The target was Cofilin 1.

Target sequence: MSPRAGPLAPHTGGSETPPVSETGFEHLAREASGVAVSDGVIKVFNDMKVRKSSTPEEVKKRKKAVLFCLSEDKKNIILEEGKEILVGDVGQTVDDPYATFVKMLPDKDCRYALYDATYETKESKKEDLVFIFWAPESAPLKSKMIYASSKDAIKKKLTGIKHELQANCYEEVKDRCTLAEKLGGSAVISLEGKPL

Starting minibinder: GELTEEEKEANEIRKRKILQNVMDFINNYYLSSMRKLNRKKGISKKERAKLLFKIKSTLMELLEDYAILKEVLKKQP

Predicted starting complex, target first:
């Protein structure tokens, strides 16, 4: 049903395919606008969202942070293997989970992420999932565009997520106030146990 | 098969949402870049002008790609 499926055919009667530059981004734009979300992403999100009774061992294995990326062919949003923080890692191998999460973000490419933020207001301690769109300055322009246009597809699968952050540089995302503004603005007094 | 009127409407909503998300990204990127530039201290007027030119050049390239994306989406049923 897409207007231009697959590789480009010659556009002019001249048999040649001169619009290669158009086919480069135009092709990628079509793929990104129709991107699918892998079942692994949906499962991870649902597992992270569940707040029902879990055993202590199940809680320790719950993900605190994950990254998602586009597959090599740009047709799927997939879980990035090897890029995670588990709840059980916090206080063991991971001292500062937010700082560790920020270090997972690549300097020269885009990512989506889920981060399970623990924060406090004057009244209570809270825990919420945040969807993060990482689009650093050094990422290629076409990568920025493809991730931005694919964002609708993944957000539709993240049913009930209340918080979203776009971050474009490490200075921005390192600043806990940036995330705190999305979680509750001035009502938030700490993030991951560190006062704001 | 042939798209129902409900499917056509859903596709138009999807297209608008994609374009809105991309424009929201472009706006956020520009504002974020400008905030970072405005906070820089100890740089010359010449260096500041170079960084501003780079930010605006990147913005123009993003808007050109936005226009292409808009045309690609327009051709979809």
């Amino acid at each position: 049903m897409s207007p231009r499926a697959g590789p480009l055919a010659p556009h002019t009667g001249g048999s040649e395919t001169p619009p290669v530059s158009e086919t480069g981004f135009e092709h990628l734009a079509r793929e990104a606008s129709g991107v699918a979300v892998s079942d692994g992403v949906i499962k991870v999100f649902n597992d992270m969202k569940v707040r029902k009774s879990s055993t202590p061992e199940e809680v320790k294995k719950r993900k605190k942070a994950v990254l998602f990326c586009l597959s090599e062919d740009k047709k799927n949003i997939i879980l990035e293997e090897g890029k995670e923080i588990l709840v059980g890692d916090v206080g063991q191998t991971v001292d500062d989970p937010y700082a560790t999460f920020v270090k997972m973000l690549p300097d020269k490419d885009c990512r989506y992420a889920l981060y399970d933020a623990t924060y406090e207001t004057k009244e209570s301690k809270k825990e919420d999932l945040v969807f993060i769109f990482w689009a650093p300055e050094s990422a290629p322009l076409k990568s920025k565009m493809i991730y931005a246009s694919s964002k609708d597809a993944i957000k539709k699968k993240l049913t009930g997520i209340k918080h979203e952050l776009q971050a474009n540089c490490y200075e921005e995302v390192k600043d806990r106030c940036t995330l705190a503004e999305k979680l509750g603005g001035s009502a938030v007094i700490s993030l991951e146990g560190k006062p704001l | 098969g042939e798209l129902t009127e409900e499917e056509k409407e859903a596709n138009e909503i999807r297209k608008r949402k994609i374009l809105q998300n991309v424009m929201d990204f472009i706006n956020n990127y520009y504002l974020s870049s400008m905030r970072k530039l405005n906070r820089k201290k100890g740089i010359s007027k010449k260096e500041r002008a170079k960084l501003l030119f780079k930010i605006k050049s990147t913005l123009m390239e993003l808007l050109e790609d936005y226009a292409i994306l808009k045309e690609v989406l327009k051709k979809q049923p």

All structures and changes in binding described here were predicted by a computational model, and none was observed in an experiment.

## Candidate 1: F25N

The F25N variant was predicted to bind far less avidly than the starting design, which remained the parent. In the binder's first helix, Phe25 lay against target Phe133, Ala135, Lys144, Ala148 and Gln166, with a backbone hydrogen bond to Gln166. With asparagine, the binder could not be placed reliably, probably because a small amide could not cover the surface that the ring had buried.

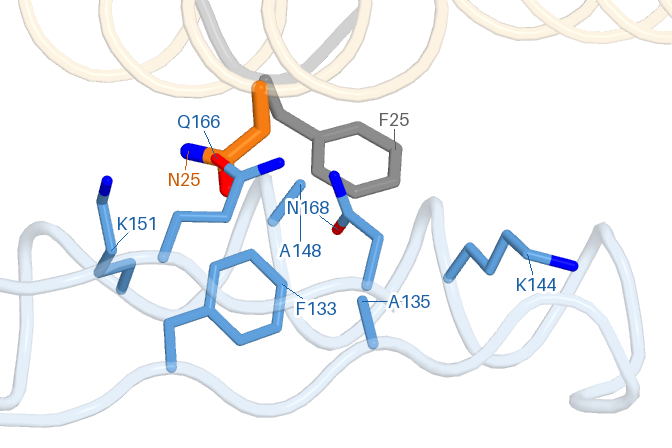
F25N laid onto the parent's pose, with the old side chain gray, the new one orange, and target residues including Phe133, Lys144 and Ala148 blue. In every panel, a dashed line is a polar contact in that particular model; the discussion ignores those that don't recur across predictions.

## Candidate 2: L3I

L3I in the binder was expected to leave affinity intact, and it was not kept. Neither leucine nor isoleucine at this loop position made lasting contact with the target.

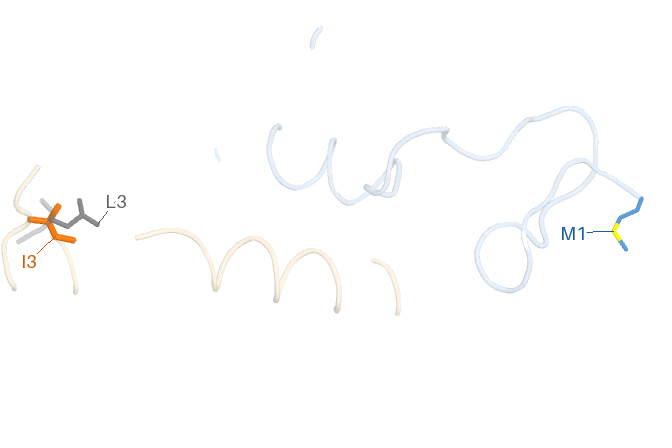
L3I, shown with target Met1.

## Candidate 3: V72K

V72K was computed to be unfavorable for binding and was dropped. Val72, in the binder's second helix, rested on target Glu26, Ala29 and Arg30. Lysine formed a salt bridge with Glu26 and reached target Phe25, but lost Arg30 as the pose shifted. A compact nonpolar group apparently suited this helical surface better than a long charged one.

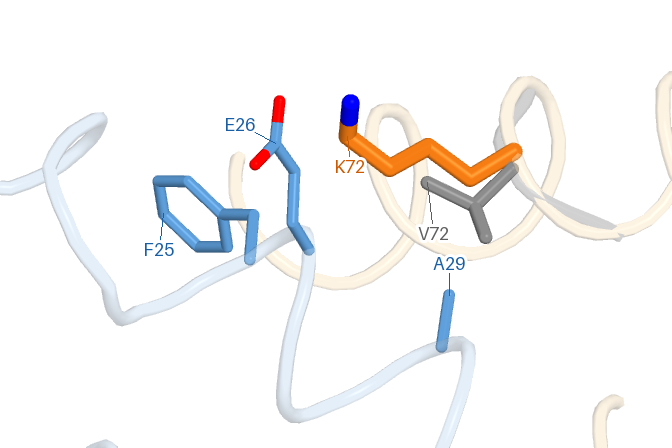
V72K with target Phe25, Glu26 and Ala29, the old binder laid onto the new pose.

## Candidate 4: K17R

Introduced into this binder, K17R was a predicted improvement for binding, and the variant became the parent. Lys17, in the binder's first helix, touched target Asp152. Arginine kept that contact and added a salt bridge, despite lying near the like charge of target Lys156, while binder Ile18 also reached Asp152. Both side chains are positive, so charge alone could not explain the gain, and these contacts did not establish its cause.

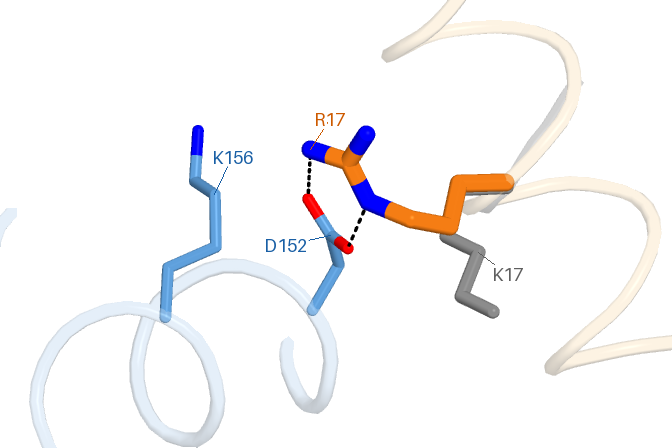
K17R beside target Asp152 and Lys156.

## Candidate 5: I68W

Due to I68W, the modelled interaction was undermined, so the parent stood. From the second helix, both side chains met target Phe25 and Glu26. With tryptophan, however, the binder shifted, its Ile18 leaving target Asp152 and its Val72 leaving target Arg30. The bulky ring may have fitted only at the expense of packing elsewhere.

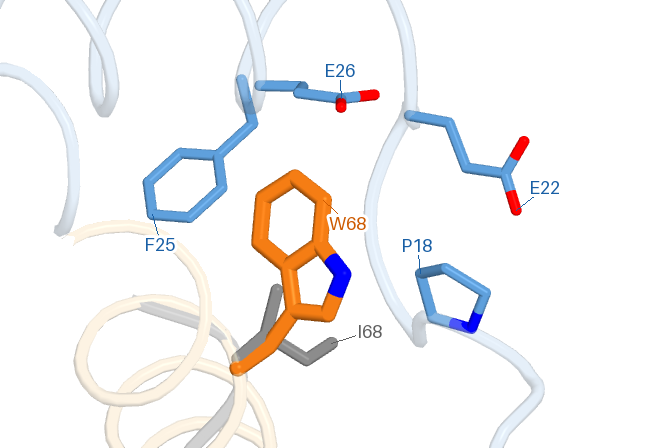
I68W with target Pro18, Glu22, Phe25 and Glu26, the old binder laid onto the new pose.

## Candidate 6: S33M

Put simply, S33M was predicted to make this binder stick more tightly, and it joined K17R in the new parent. Binder Ser33, in the first helix, had no stable partner on the target, whereas methionine reached the target's loop residues Glu137 and Asn168. Binder Lys36 also met target Cys169. The longer, nonpolar side chain probably added enough packing to outweigh the loss of hydrogen bonds from binder Asn28 to target Gln166 and Asn168.

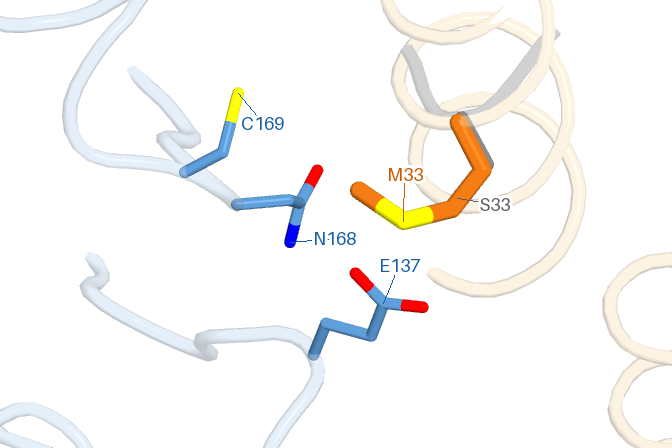
S33M with target Glu137, Asn168 and Cys169, the old binder laid onto the new pose.

## Candidate 7: M33N

The M33N variant was expected to bind less avidly than the parent, so methionine stayed. Asparagine only grazed target Glu137 and gave up Asn168, while binder Ser32 and Lys36 lost their packing on the target's Asn168 and Cys169. The hydrogen bonds of binder Asn28 returned without rescuing the candidate, suggesting that packing on these loops mattered more.

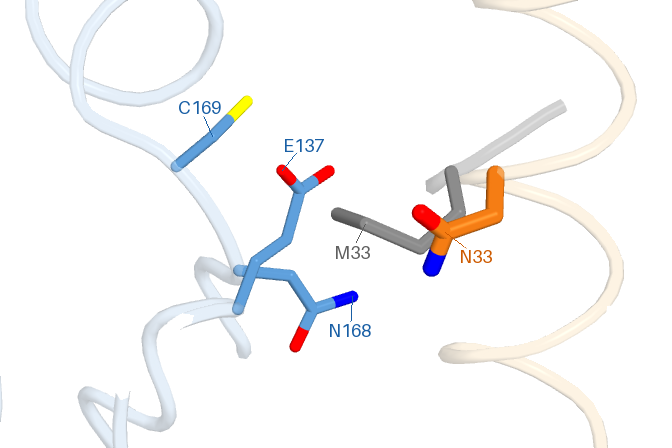
M33N near target Glu137, Asn168 and Cys169.

## Candidate 8: Y29I

Y29I in the binder was expected to lower affinity and was set aside. Tyr29, in the binder's first helix, spanned target Glu137, Lys144 and Asn168, of which isoleucine retained only Asn168. The pose moved, and despite some new contacts elsewhere, binder Met33 lost its packing and binder Phe25 its backbone hydrogen bond. The shorter, branched replacement seemed unable to bridge the target's helix and loops as the ring had.

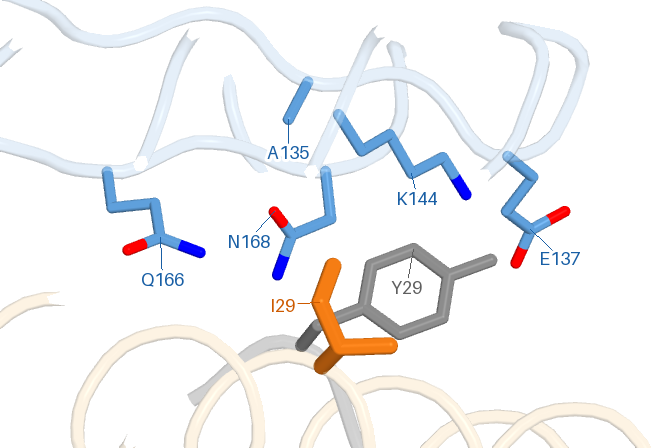
Y29I among target residues including Glu137, Lys144 and Asn168.

## Candidate 9: F25Q

F25Q was predicted to be strongly unfavorable for binding, leaving the parent unchanged. Of the target patch that binder Phe25 had covered, glutamine touched only Lys144. The binder settled differently, and its Tyr29 lost target Glu137 and Lys144 while gaining Leu141. As with asparagine, a polar amide appeared to be a poor substitute for a broad hydrophobic ring.

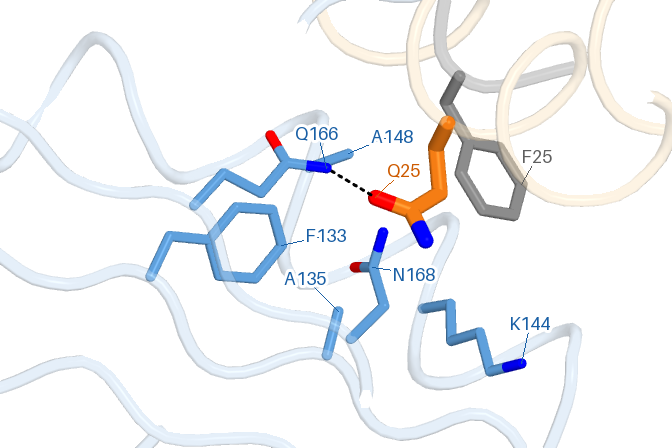
F25Q with target residues including Phe133, Lys144 and Gln166, the old binder laid onto the new pose.

## Candidate 10: F25D

Introduced into this binder, F25D was a large setback for computed binding and was discarded. No dependable bound arrangement emerged, so aspartate's contacts could not be read. The replacement removed the ring and presumably added the cost of burying a charge near target Phe133 and Ala148.

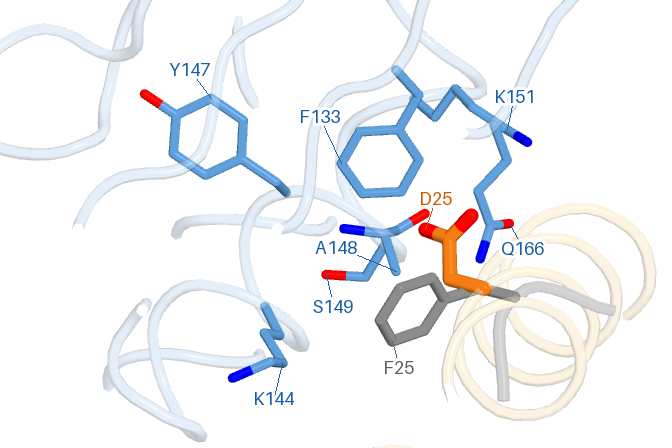
F25D laid onto the parent's pose, with target residues including Phe133, Lys144 and Ala148.

## Candidate 11: D65L

With D65L, the modelled interaction was essentially undisturbed, and the parent was retained. Asp65, in the binder's second helix, lay against target Phe25 and Met145 and formed a salt bridge with Lys142. Leucine exchanged the bridge for packing on target Leu141 and Lys142. Elsewhere, binder Ile26 gained target Met145 and binder Asn21 lost target Lys151. The added hydrophobic contact may have roughly balanced the losses.

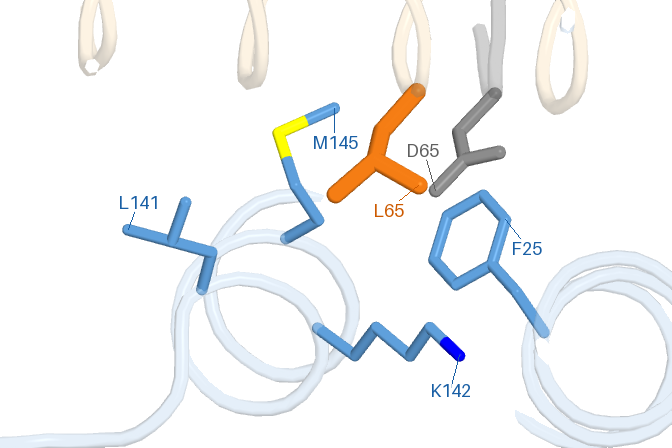
D65L beside target Phe25, Leu141, Lys142 and Met145.

## Candidate 12: R17M

Put simply, R17M was predicted to leave this binder sticking much as before, and arginine stayed. Methionine lost the salt bridge and merely brushed target Asp152, but it also removed a positive charge from beside target Lys156. The lost attraction and the relieved repulsion may have cancelled.

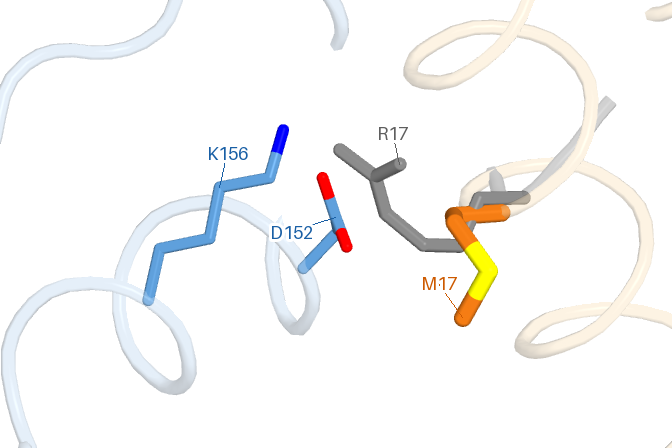
R17M with target Asp152 and Lys156.

## Candidate 13: K50Y

The K50Y variant was expected to bind about as well as the parent and was not carried forward. Neither residue at this position in the second helix steadily engaged the target, which probably explained why so different a side chain mattered so little.

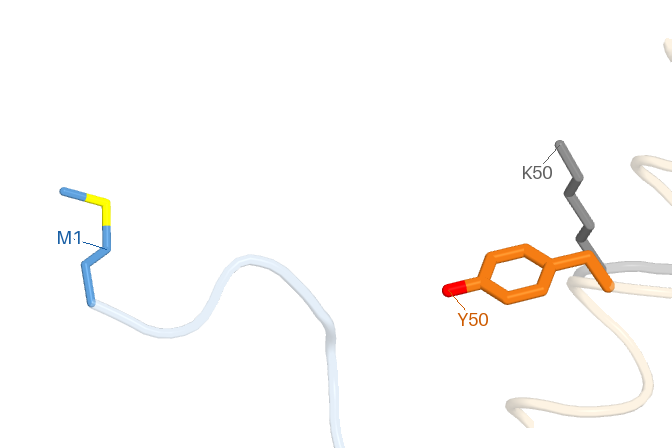
K50Y, shown with target Met1.

## Candidate 14: R17V

R17V in the binder was expected to leave affinity about intact, so the parent again stood. Valine touched target Asp152 without a salt bridge, and binder Ile18 lost its contact there. Together with methionine, this suggested that the bridge was dispensable when the charge near target Lys156 went too. Lysine may have fared worse than arginine because it carried that charge without a compensating bridge.

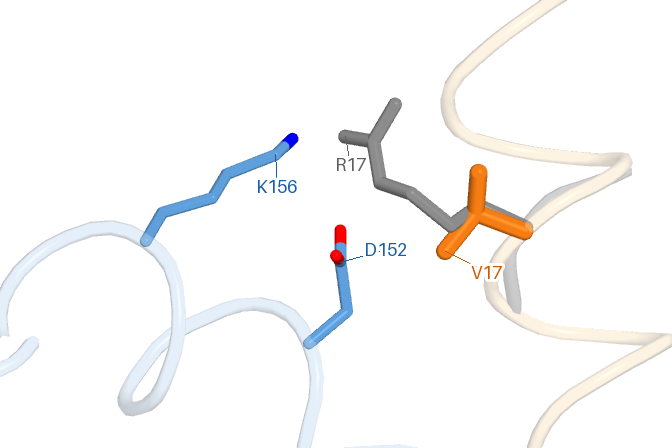
R17V near target Asp152 and Lys156.

## Candidate 15: Y29D

Y29D was computed to be highly unfavorable for binding and was rejected. Binder Tyr29 had covered target Glu137, Lys144 and Asn168, but with aspartate the binder's placement became uncertain. Like isoleucine, aspartate lacked the ring's reach, and repulsion from Glu137 could have made this loss the greater one.

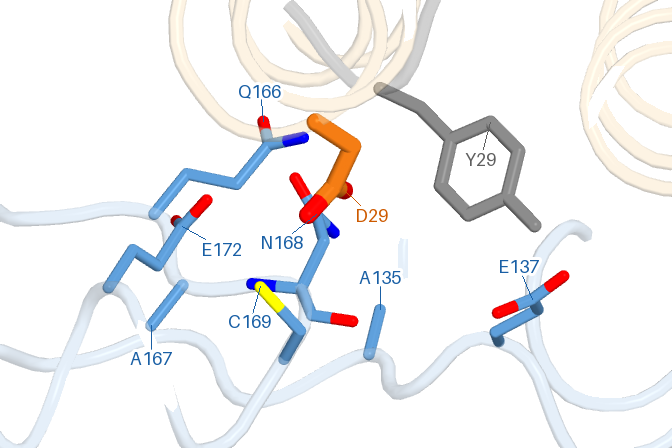
Y29D laid onto the parent's pose, with target residues including Glu137, Asn168 and Glu172.

## The resulting design

The best design overall carried K17R+S33M and was predicted to bind far better than the start, with a confidently modelled interface.

Final sequence: GELTEEEKEANEIRKRRILQNVMDFINNYYLSMMRKLNRKKGISKKERAKLLFKIKSTLMELLEDYAILKEVLKKQP

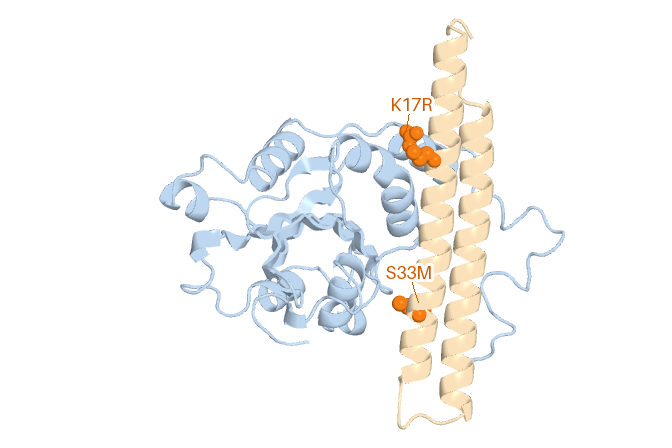
The final complex, with the target pale blue, the binder pale orange and the K17R+S33M side chains as orange spheres.

The predictions favored an interface anchored by aromatic rings on the binder's first helix: Phe25 against the target patch around Phe133, Lys144 and Ala148, and Tyr29 across target Glu137, Lys144 and Asn168. They also favored methionine over short polar residues at binder position 33, where it reached the target's loops. At binder position 17, facing target Asp152, arginine outperformed lysine, although methionine and valine served about as well as arginine.

On the binder's second helix, the predictions favored the moderately sized, nonpolar Ile68 and Val72 against the target helix bearing Phe25 and Glu26, while position 65 accepted either aspartate or leucine. The replacements to avoid most were polar or charged residues at binder position 25 and aspartate at 29, followed by isoleucine at 29, asparagine at 33, tryptophan at 68 and lysine at 72.